How can a small protein grip a surface where greasy and charged groups lie side by side? It has to cover leucine, isoleucine and alanine without stranding the neighbouring lysine, arginine and aspartate, which pay a price when they lose water and gain no partner. That is the problem posed by this largely helical site on a RimJ/RimL family protein N-acetyltransferase from Deinococcus. All structures and outcomes here are computed, not measured in an assay.

Target sequence: MTLNPTHLPVPTELVTPRFALRRQQLTDNAVDYDAVMDSQGDLRIWSDSTWPEDTFTLKENAQDLAMHIGEHDRDEAYGFSIFSADQGQFLGSLYVNQVAPFIDNYRTDSQTAERLKQVDARVEYWLRRGVDRAFEMEFLRAVQAWMVEAWWFQRVAFGSRRGMHEQRGRYEAAGMTELAQLIAKEGERRFHFHT

Starting minibinder, 89 residues: MKIRKIAKEVIENSESLTDEEKEKLKELLENENVLKNLLMIADEADSDEEVEKYGGLLFESAGIDLGDKHIDFLQEIREKYKEWKKKNK

The binder faces the site with helices 3 and 4 and the loop between them. Each candidate is made from, and compared with, the parent sequence, meaning the best design so far. Mutations are always in the binder, and target residues are marked as such.

Binder Glu44 in helix 3 rests against target Lys59 and hydrogen-bonds to it through its own backbone. In helix 4, Glu50 forms a salt bridge with that lysine, and Lys53 grazes target Ala66. Is p.Glu44Asn + p.Glu50Asp + p.Lys53Gln expected to make the binder less effective?

Prediction: Yes, far less effective, with no reliable bound arrangement. Removing one carboxylate and shortening another may leave target Lys59 poorly partnered, though the three mutations cannot be judged separately.

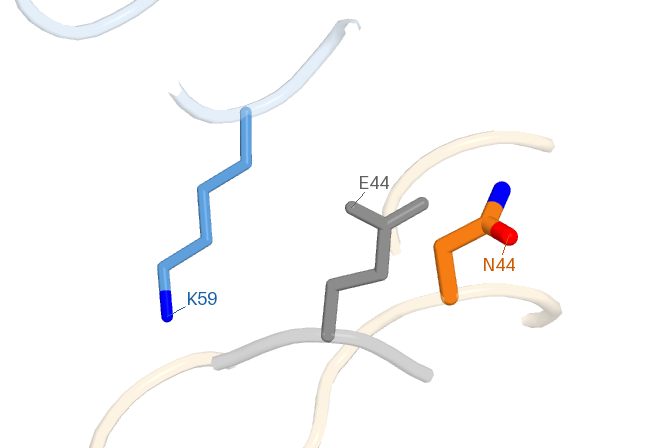
The p.Glu44Asn mutation beside target Lys59, with the old side chain gray, the new one orange and target residues blue. Each close-up shows one of several predicted models, with close polar atoms joined by dashes; a bond that most other predictions lack is treated as absent in the text.

Met40 in helix 3 lies against target Lys59 and Ala62. In helix 4, Leu57 covers target Leu26 and Ala66, while Ser61 touches target Thr27 and hydrogen-bonds to the backbone of target Leu26. Is p.Met40Ile + p.Leu57Ala + p.Ser61Ile a predicted improvement over the parent sequence?

Prediction: No, it is a large step backward, and its placement is uncertain. Alanine offers less nonpolar surface, and isoleucine cannot replace serine's hydroxyl; either could contribute, as could the branching at position 40.

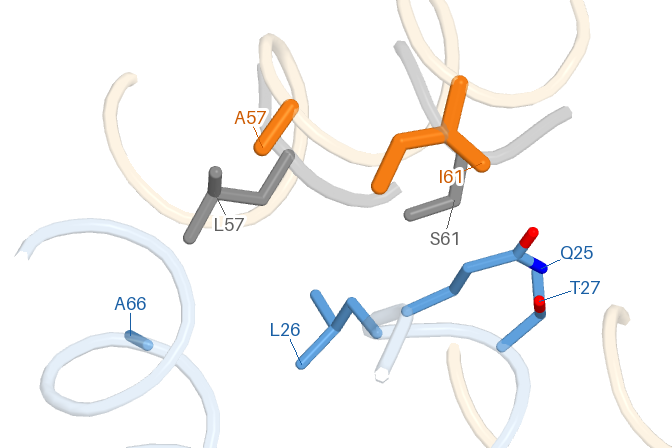
The p.Ser61Ile and p.Leu57Ala mutations laid onto the parent's pose, with target Gln25, Leu26, Thr27 and Ala66.

Neither Glu60 in helix 4 nor Lys89 at the chain's end makes steady contact with the target. Does p.Glu60Arg + p.Lys89Ser weaken the modelled interaction?

Prediction: No, the interaction tightens, and both mutations carry forward. Arg60 forms a salt bridge with target Asp73, although it also comes near the like charge of target Arg23. Ser89 makes no steady contact, so the charge reversal is the likelier cause, though it is not tested alone.

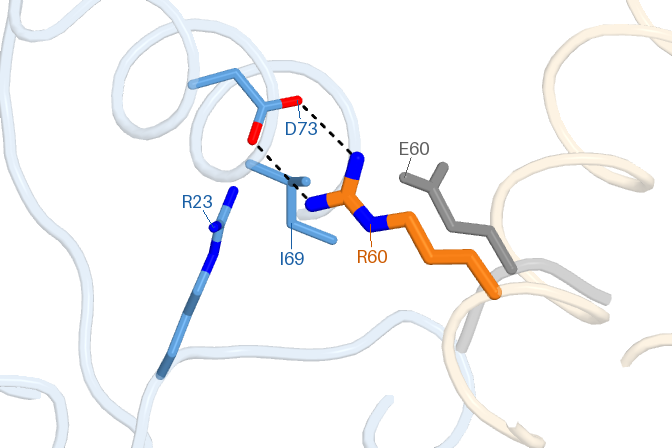
The p.Glu60Arg mutation with target Arg23, Ile69 and Asp73.

Arg60 now pairs with target Asp73, close to target Arg23. Compared with the parent sequence, does p.Arg60Phe improve predicted binding?

Prediction: No, binding declines steeply, and no dependable pose emerges. Phenylalanine cannot form the salt bridge. The starting design docks without that bridge, however, so a bulky nonpolar ring among charged groups probably adds a cost of its own.

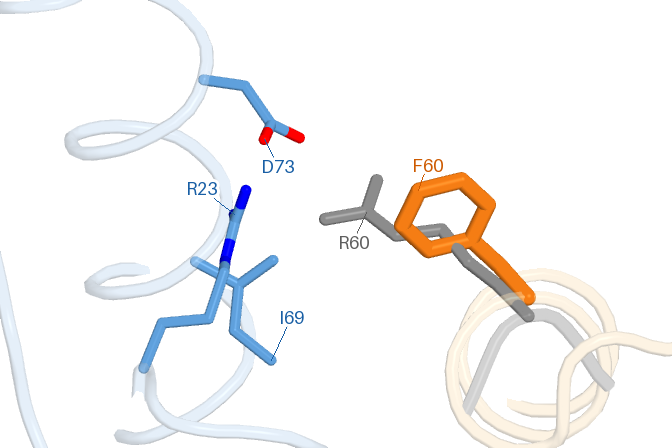
The p.Arg60Phe mutation with target Arg23, Ile69 and Asp73.

Met40 contacts target Lys59 and Ala62, loop residue Ala45 just brushes target Lys59, and Ser61 meets target Leu26 and Thr27. Is p.Met40Phe + p.Ala45Lys + p.Ser61His expected to render the binder less effective?

Prediction: Yes, much less effective, with no trustworthy placement. The two rings may crowd the interface, and the added lysine may repel target Lys59, but their shares are unknown.

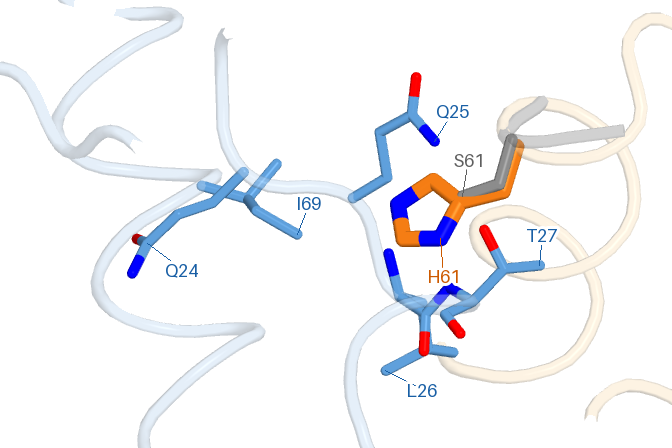
The p.Ser61His mutation laid onto the parent's pose, with target Gln24, Gln25, Leu26, Thr27 and Ile69.

Asn37 in helix 3 hydrogen-bonds to the backbone of target Leu26, Leu57 lies on target Leu26 and Ala66, and Arg60 pairs with target Asp73. Is p.Asn37Gln + p.Leu57Ile + p.Arg60Lys a computed improvement on the parent sequence?

Prediction: No, it is a step backward. Ile57 keeps both partners and Lys60 keeps the salt bridge, but Gln37 trades the backbone bond for hydrogen bonding and packing with target Asn29. Binder Glu44 also stops packing against target Lys59. Three conservative swaps may together disturb the fit.

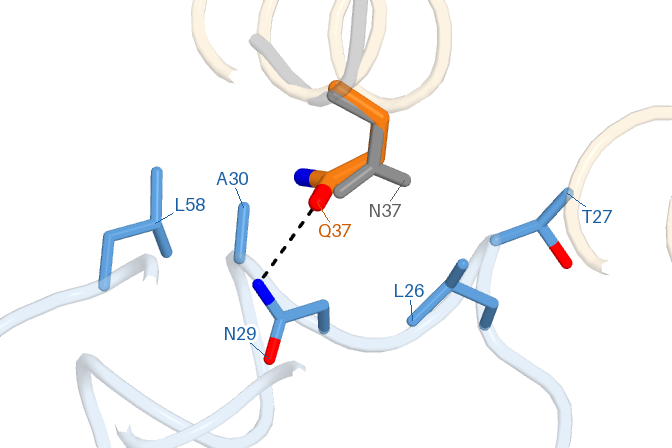
The p.Asn37Gln mutation with target Leu26, Thr27, Asn29, Ala30 and Leu58.

Asn33 in helix 3 skims target Thr27, Ala30 and Val31. Asn37 bonds to the backbone of target Leu26, and Arg60 to target Asp73. Does p.Asn33Tyr + p.Asn37Val + p.Arg60Asp weaken the predicted interaction?

Prediction: Yes, it weakens it greatly, leaving the docking unresolved. Valine has no side-chain hydrogen-bonding group, and Asp60 would bring a like charge toward target Asp73. Both are plausible causes, and the tyrosine's role is unknown.

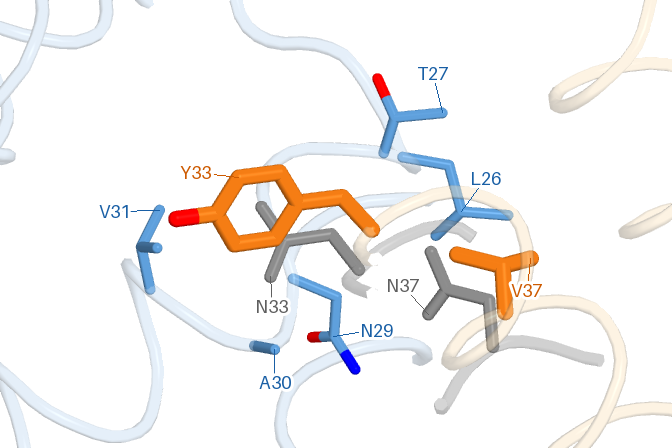
The p.Asn37Val and p.Asn33Tyr mutations with target Leu26, Thr27, Asn29, Ala30 and Val31.

Asn37, Met40 and Arg60 engage, respectively, target Leu26, target Lys59 and Ala62, and target Asp73. Against the parent sequence, does p.Asn37Thr + p.Met40Tyr + p.Arg60Asn show better modelled binding?

Prediction: No, binding falls sharply, and no convincing complex forms. Neutral asparagine cannot supply the salt bridge, while branched threonine and bulky tyrosine may fit poorly. No single mutation can be blamed.

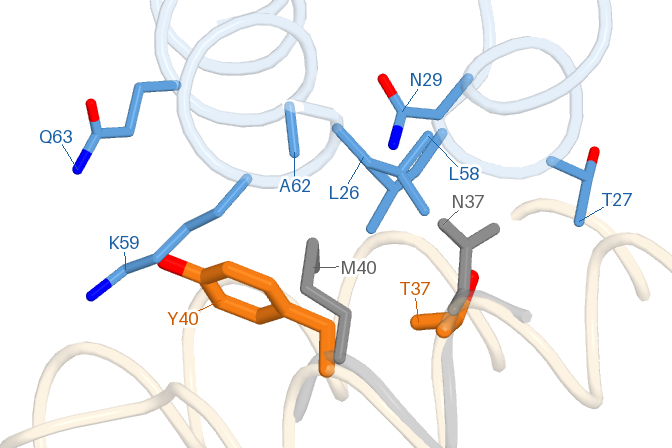
The p.Met40Tyr and p.Asn37Thr mutations laid onto the parent's pose, with target Leu26, Thr27, Asn29, Lys59 and Ala62 among the residues drawn.

Asn37 holds its hydrogen bond to the backbone of target Leu26. Is p.Asn37Asp on its own expected to make the binder less effective?

Prediction: No, more effective, and this candidate becomes the parent sequence. Asp37 rests against target Leu26 without the old hydrogen bond, and binder Tyr54 gains contact with target Ala62. Aspartate keeps asparagine's compact shape and may let the helices settle better, though the contacts do not fully explain the gain.

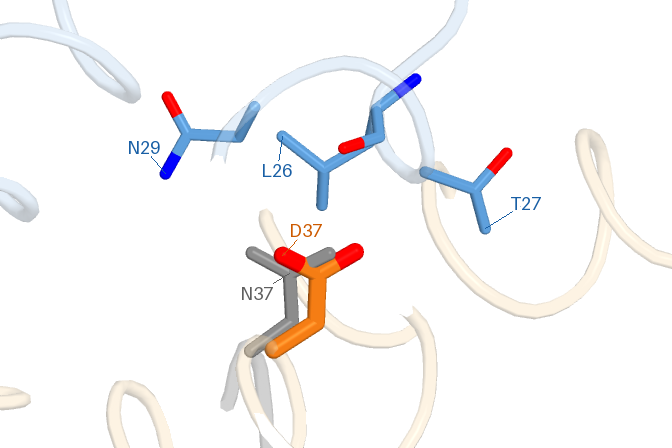
The p.Asn37Asp mutation with target Leu26, Thr27 and Asn29.

Glu44 lies against target Lys59 and bonds to it through the binder's backbone. Is p.Glu44Met a predicted improvement over the parent sequence?

Prediction: No, it is a major step backward, with no reliable pose. Methionine has a similar reach and the same backbone, which suggests that glutamate's negative charge matters near target Lys59 even without a direct salt bridge.

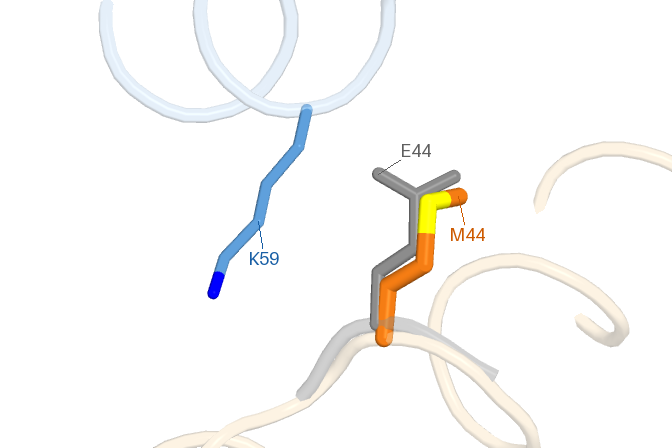
The p.Glu44Met mutation beside target Lys59.

Asp37 sits against target Leu26. Does p.Asp37Phe weaken the computed interaction?

Prediction: Yes, it weakens it severely, and the binder's position becomes uncertain. A leucine neighbour might seem to invite a ring, but target Thr27 and Asn29 are also close. The spot probably suits a compact polar group better.

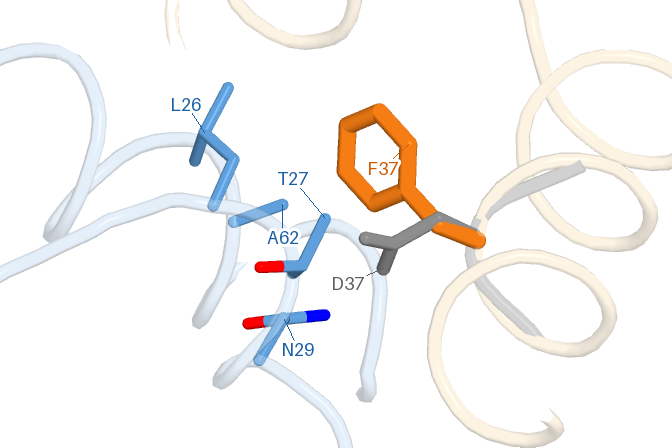
The p.Asp37Phe mutation with target Leu26, Thr27, Asn29 and Ala62.

Glu44, at the end of helix 3, still meets target Lys59 by packing and a backbone hydrogen bond. Compared with the parent sequence, does p.Glu44Lys improve expected binding?

Prediction: No, binding declines heavily, with no well-defined complex. Repulsion between the two lysines is plausible, but neutral methionine also fares badly, so losing the carboxylate may be enough.

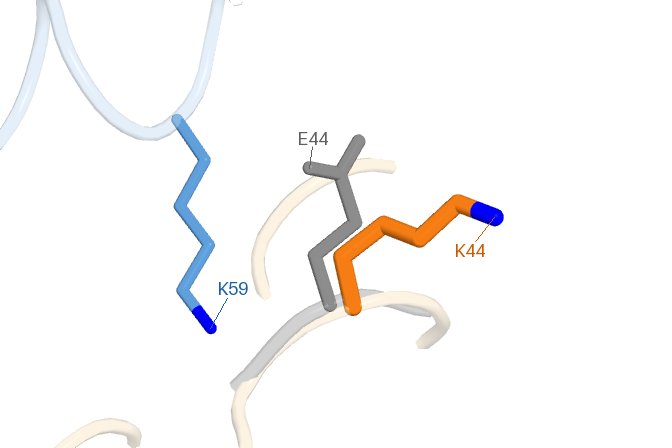
The p.Glu44Lys mutation beside target Lys59.

Lys36 in helix 3 leans on target Ala30, and Ala45 lightly touches target Lys59. Is p.Lys36Phe + p.Ala45Arg predicted to render the binder less effective?

Prediction: Yes, far less effective, and no pose can be trusted. This candidate again puts a positive charge near target Lys59, though the stiff ring at position 36 could equally be responsible.

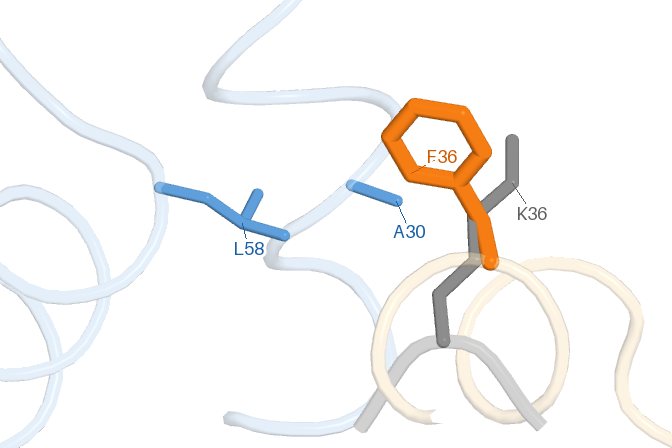
The p.Lys36Phe mutation with target Ala30 and Leu58.

Tyr54 in helix 4 contacts target Leu26 and Ala62. Is p.Tyr54Phe a modelled improvement over the parent sequence?

Prediction: Yes, an improvement, and it is kept. Phe54 lies against target Ala62 and Gln63, binder Met40 reaches target Leu58, and binder Glu50 gains a hydrogen bond to target Gln63. Dropping the hydroxyl probably lets the ring seat more comfortably without burying a polar group.

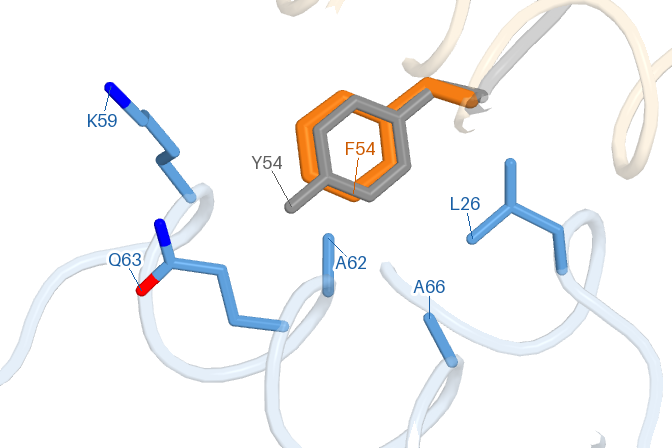
The p.Tyr54Phe mutation with target Leu26, Lys59, Ala62, Gln63 and Ala66.

Leu57 covers target Leu26 and Ala66. Does p.Leu57Ile alone weaken the predicted interaction?

Prediction: Yes, it weakens it greatly. Yet Ile57 keeps both partners and adds target Ile69, while binder Ser61 gains target Gln25 and Met40 loses target Leu58. These contacts do not explain so large a decline. Branching next to the backbone may sit poorly in this helix, although the earlier candidate containing Ile57 loses less ground against its own parent.

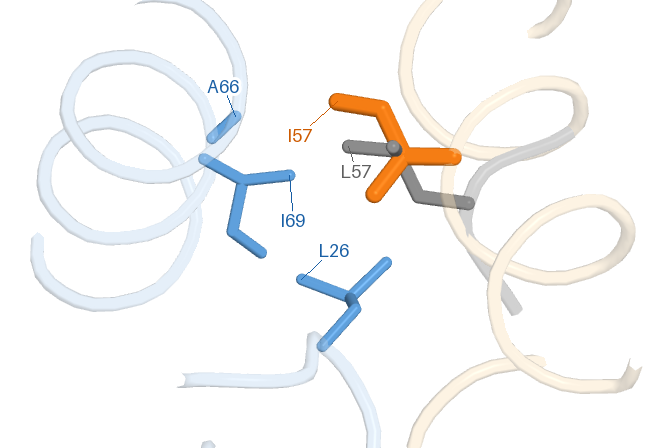
The p.Leu57Ile mutation with target Leu26, Ala66 and Ile69.

Val34 in helix 3 grazes target Thr27, while binder Phe73 and Lys82 in helix 5 have no steady target contact. Against the parent sequence, does p.Val34Ala + p.Phe73Leu + p.Lys82Arg improve computed binding?

Prediction: Yes, binding improves, and all three mutations carry forward. Ala34 still only grazes target Thr27, and the other two make no steady contact. Elsewhere, Phe54 adds target Leu26 and Leu57 adds target Ile69. A subtle repacking of the binder may be responsible, but no one mutation can take the credit.

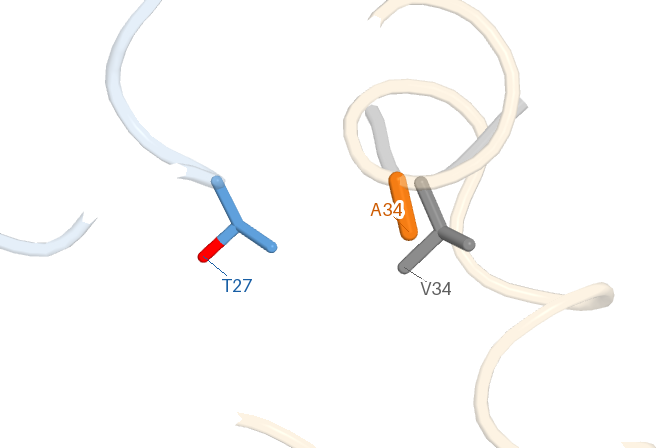
The p.Val34Ala mutation beside target Thr27.

Phe54 now touches target Leu26, Ala62 and Gln63. Is p.Phe54Gln expected to make the binder less effective?

Prediction: Yes, much less effective, with no dependable docking. A flexible, polar glutamine probably cannot replace the broad nonpolar face that both tyrosine and phenylalanine offer.

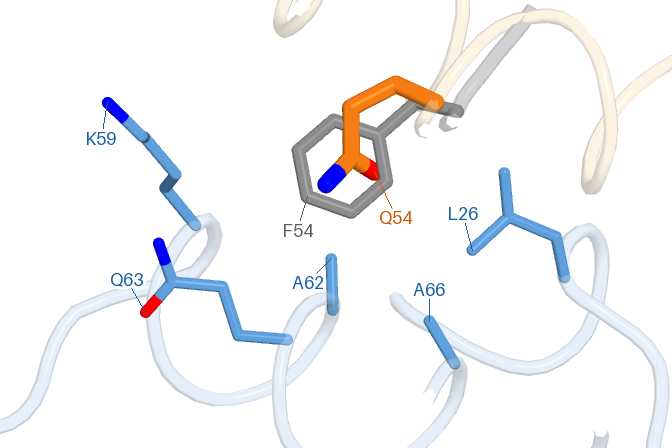
The p.Phe54Gln mutation laid onto the parent's pose, with target Leu26, Lys59, Ala62, Gln63 and Ala66.

The best design overall therefore carries p.Val34Ala + p.Asn37Asp + p.Tyr54Phe + p.Glu60Arg + p.Phe73Leu + p.Lys82Arg + p.Lys89Ser. It is predicted to bind far better than the start, with a confidently modelled interface.

Final sequence: MKIRKIAKEVIENSESLTDEEKEKLKELLENENALKDLLMIADEADSDEEVEKFGGLLFRSAGIDLGDKHIDLLQEIREKYREWKKKNS

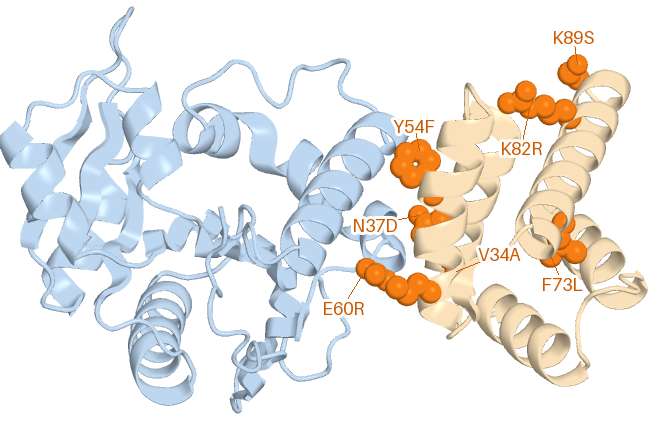
The whole final complex, with the target pale blue, the binder pale orange and side chains that differ from the start as orange spheres.

What does this target want from a binder? The predictions favor a nonpolar centre, with Phe54 and Leu57 together covering target Leu26, Ala62, Gln63, Ala66 and Ile69. Flexible Met40 lies on target Lys59 and Ala62, and Lys36 on target Ala30, though both are changed only in combinations. Position 37 does best with compact aspartate, which in the final model touches target Leu26 and hydrogen-bonds to the backbone of target Thr27.

Around that centre, the predictions favor matched charges. Acidic residues surround target Lys59: Asp46 and Glu50 form salt bridges, Glu44 bonds through its backbone, and Glu50 also reaches target Gln63. Arg60 pairs with target Asp73 despite the nearby target Arg23.

They disfavor removing the acid at position 44, placing phenylalanine at 37 or 60, and using glutamine at 54 or isoleucine at 57. On weaker evidence from combined mutations, they also argue against positive charge at 45 and bulkier side chains at 40 or 61.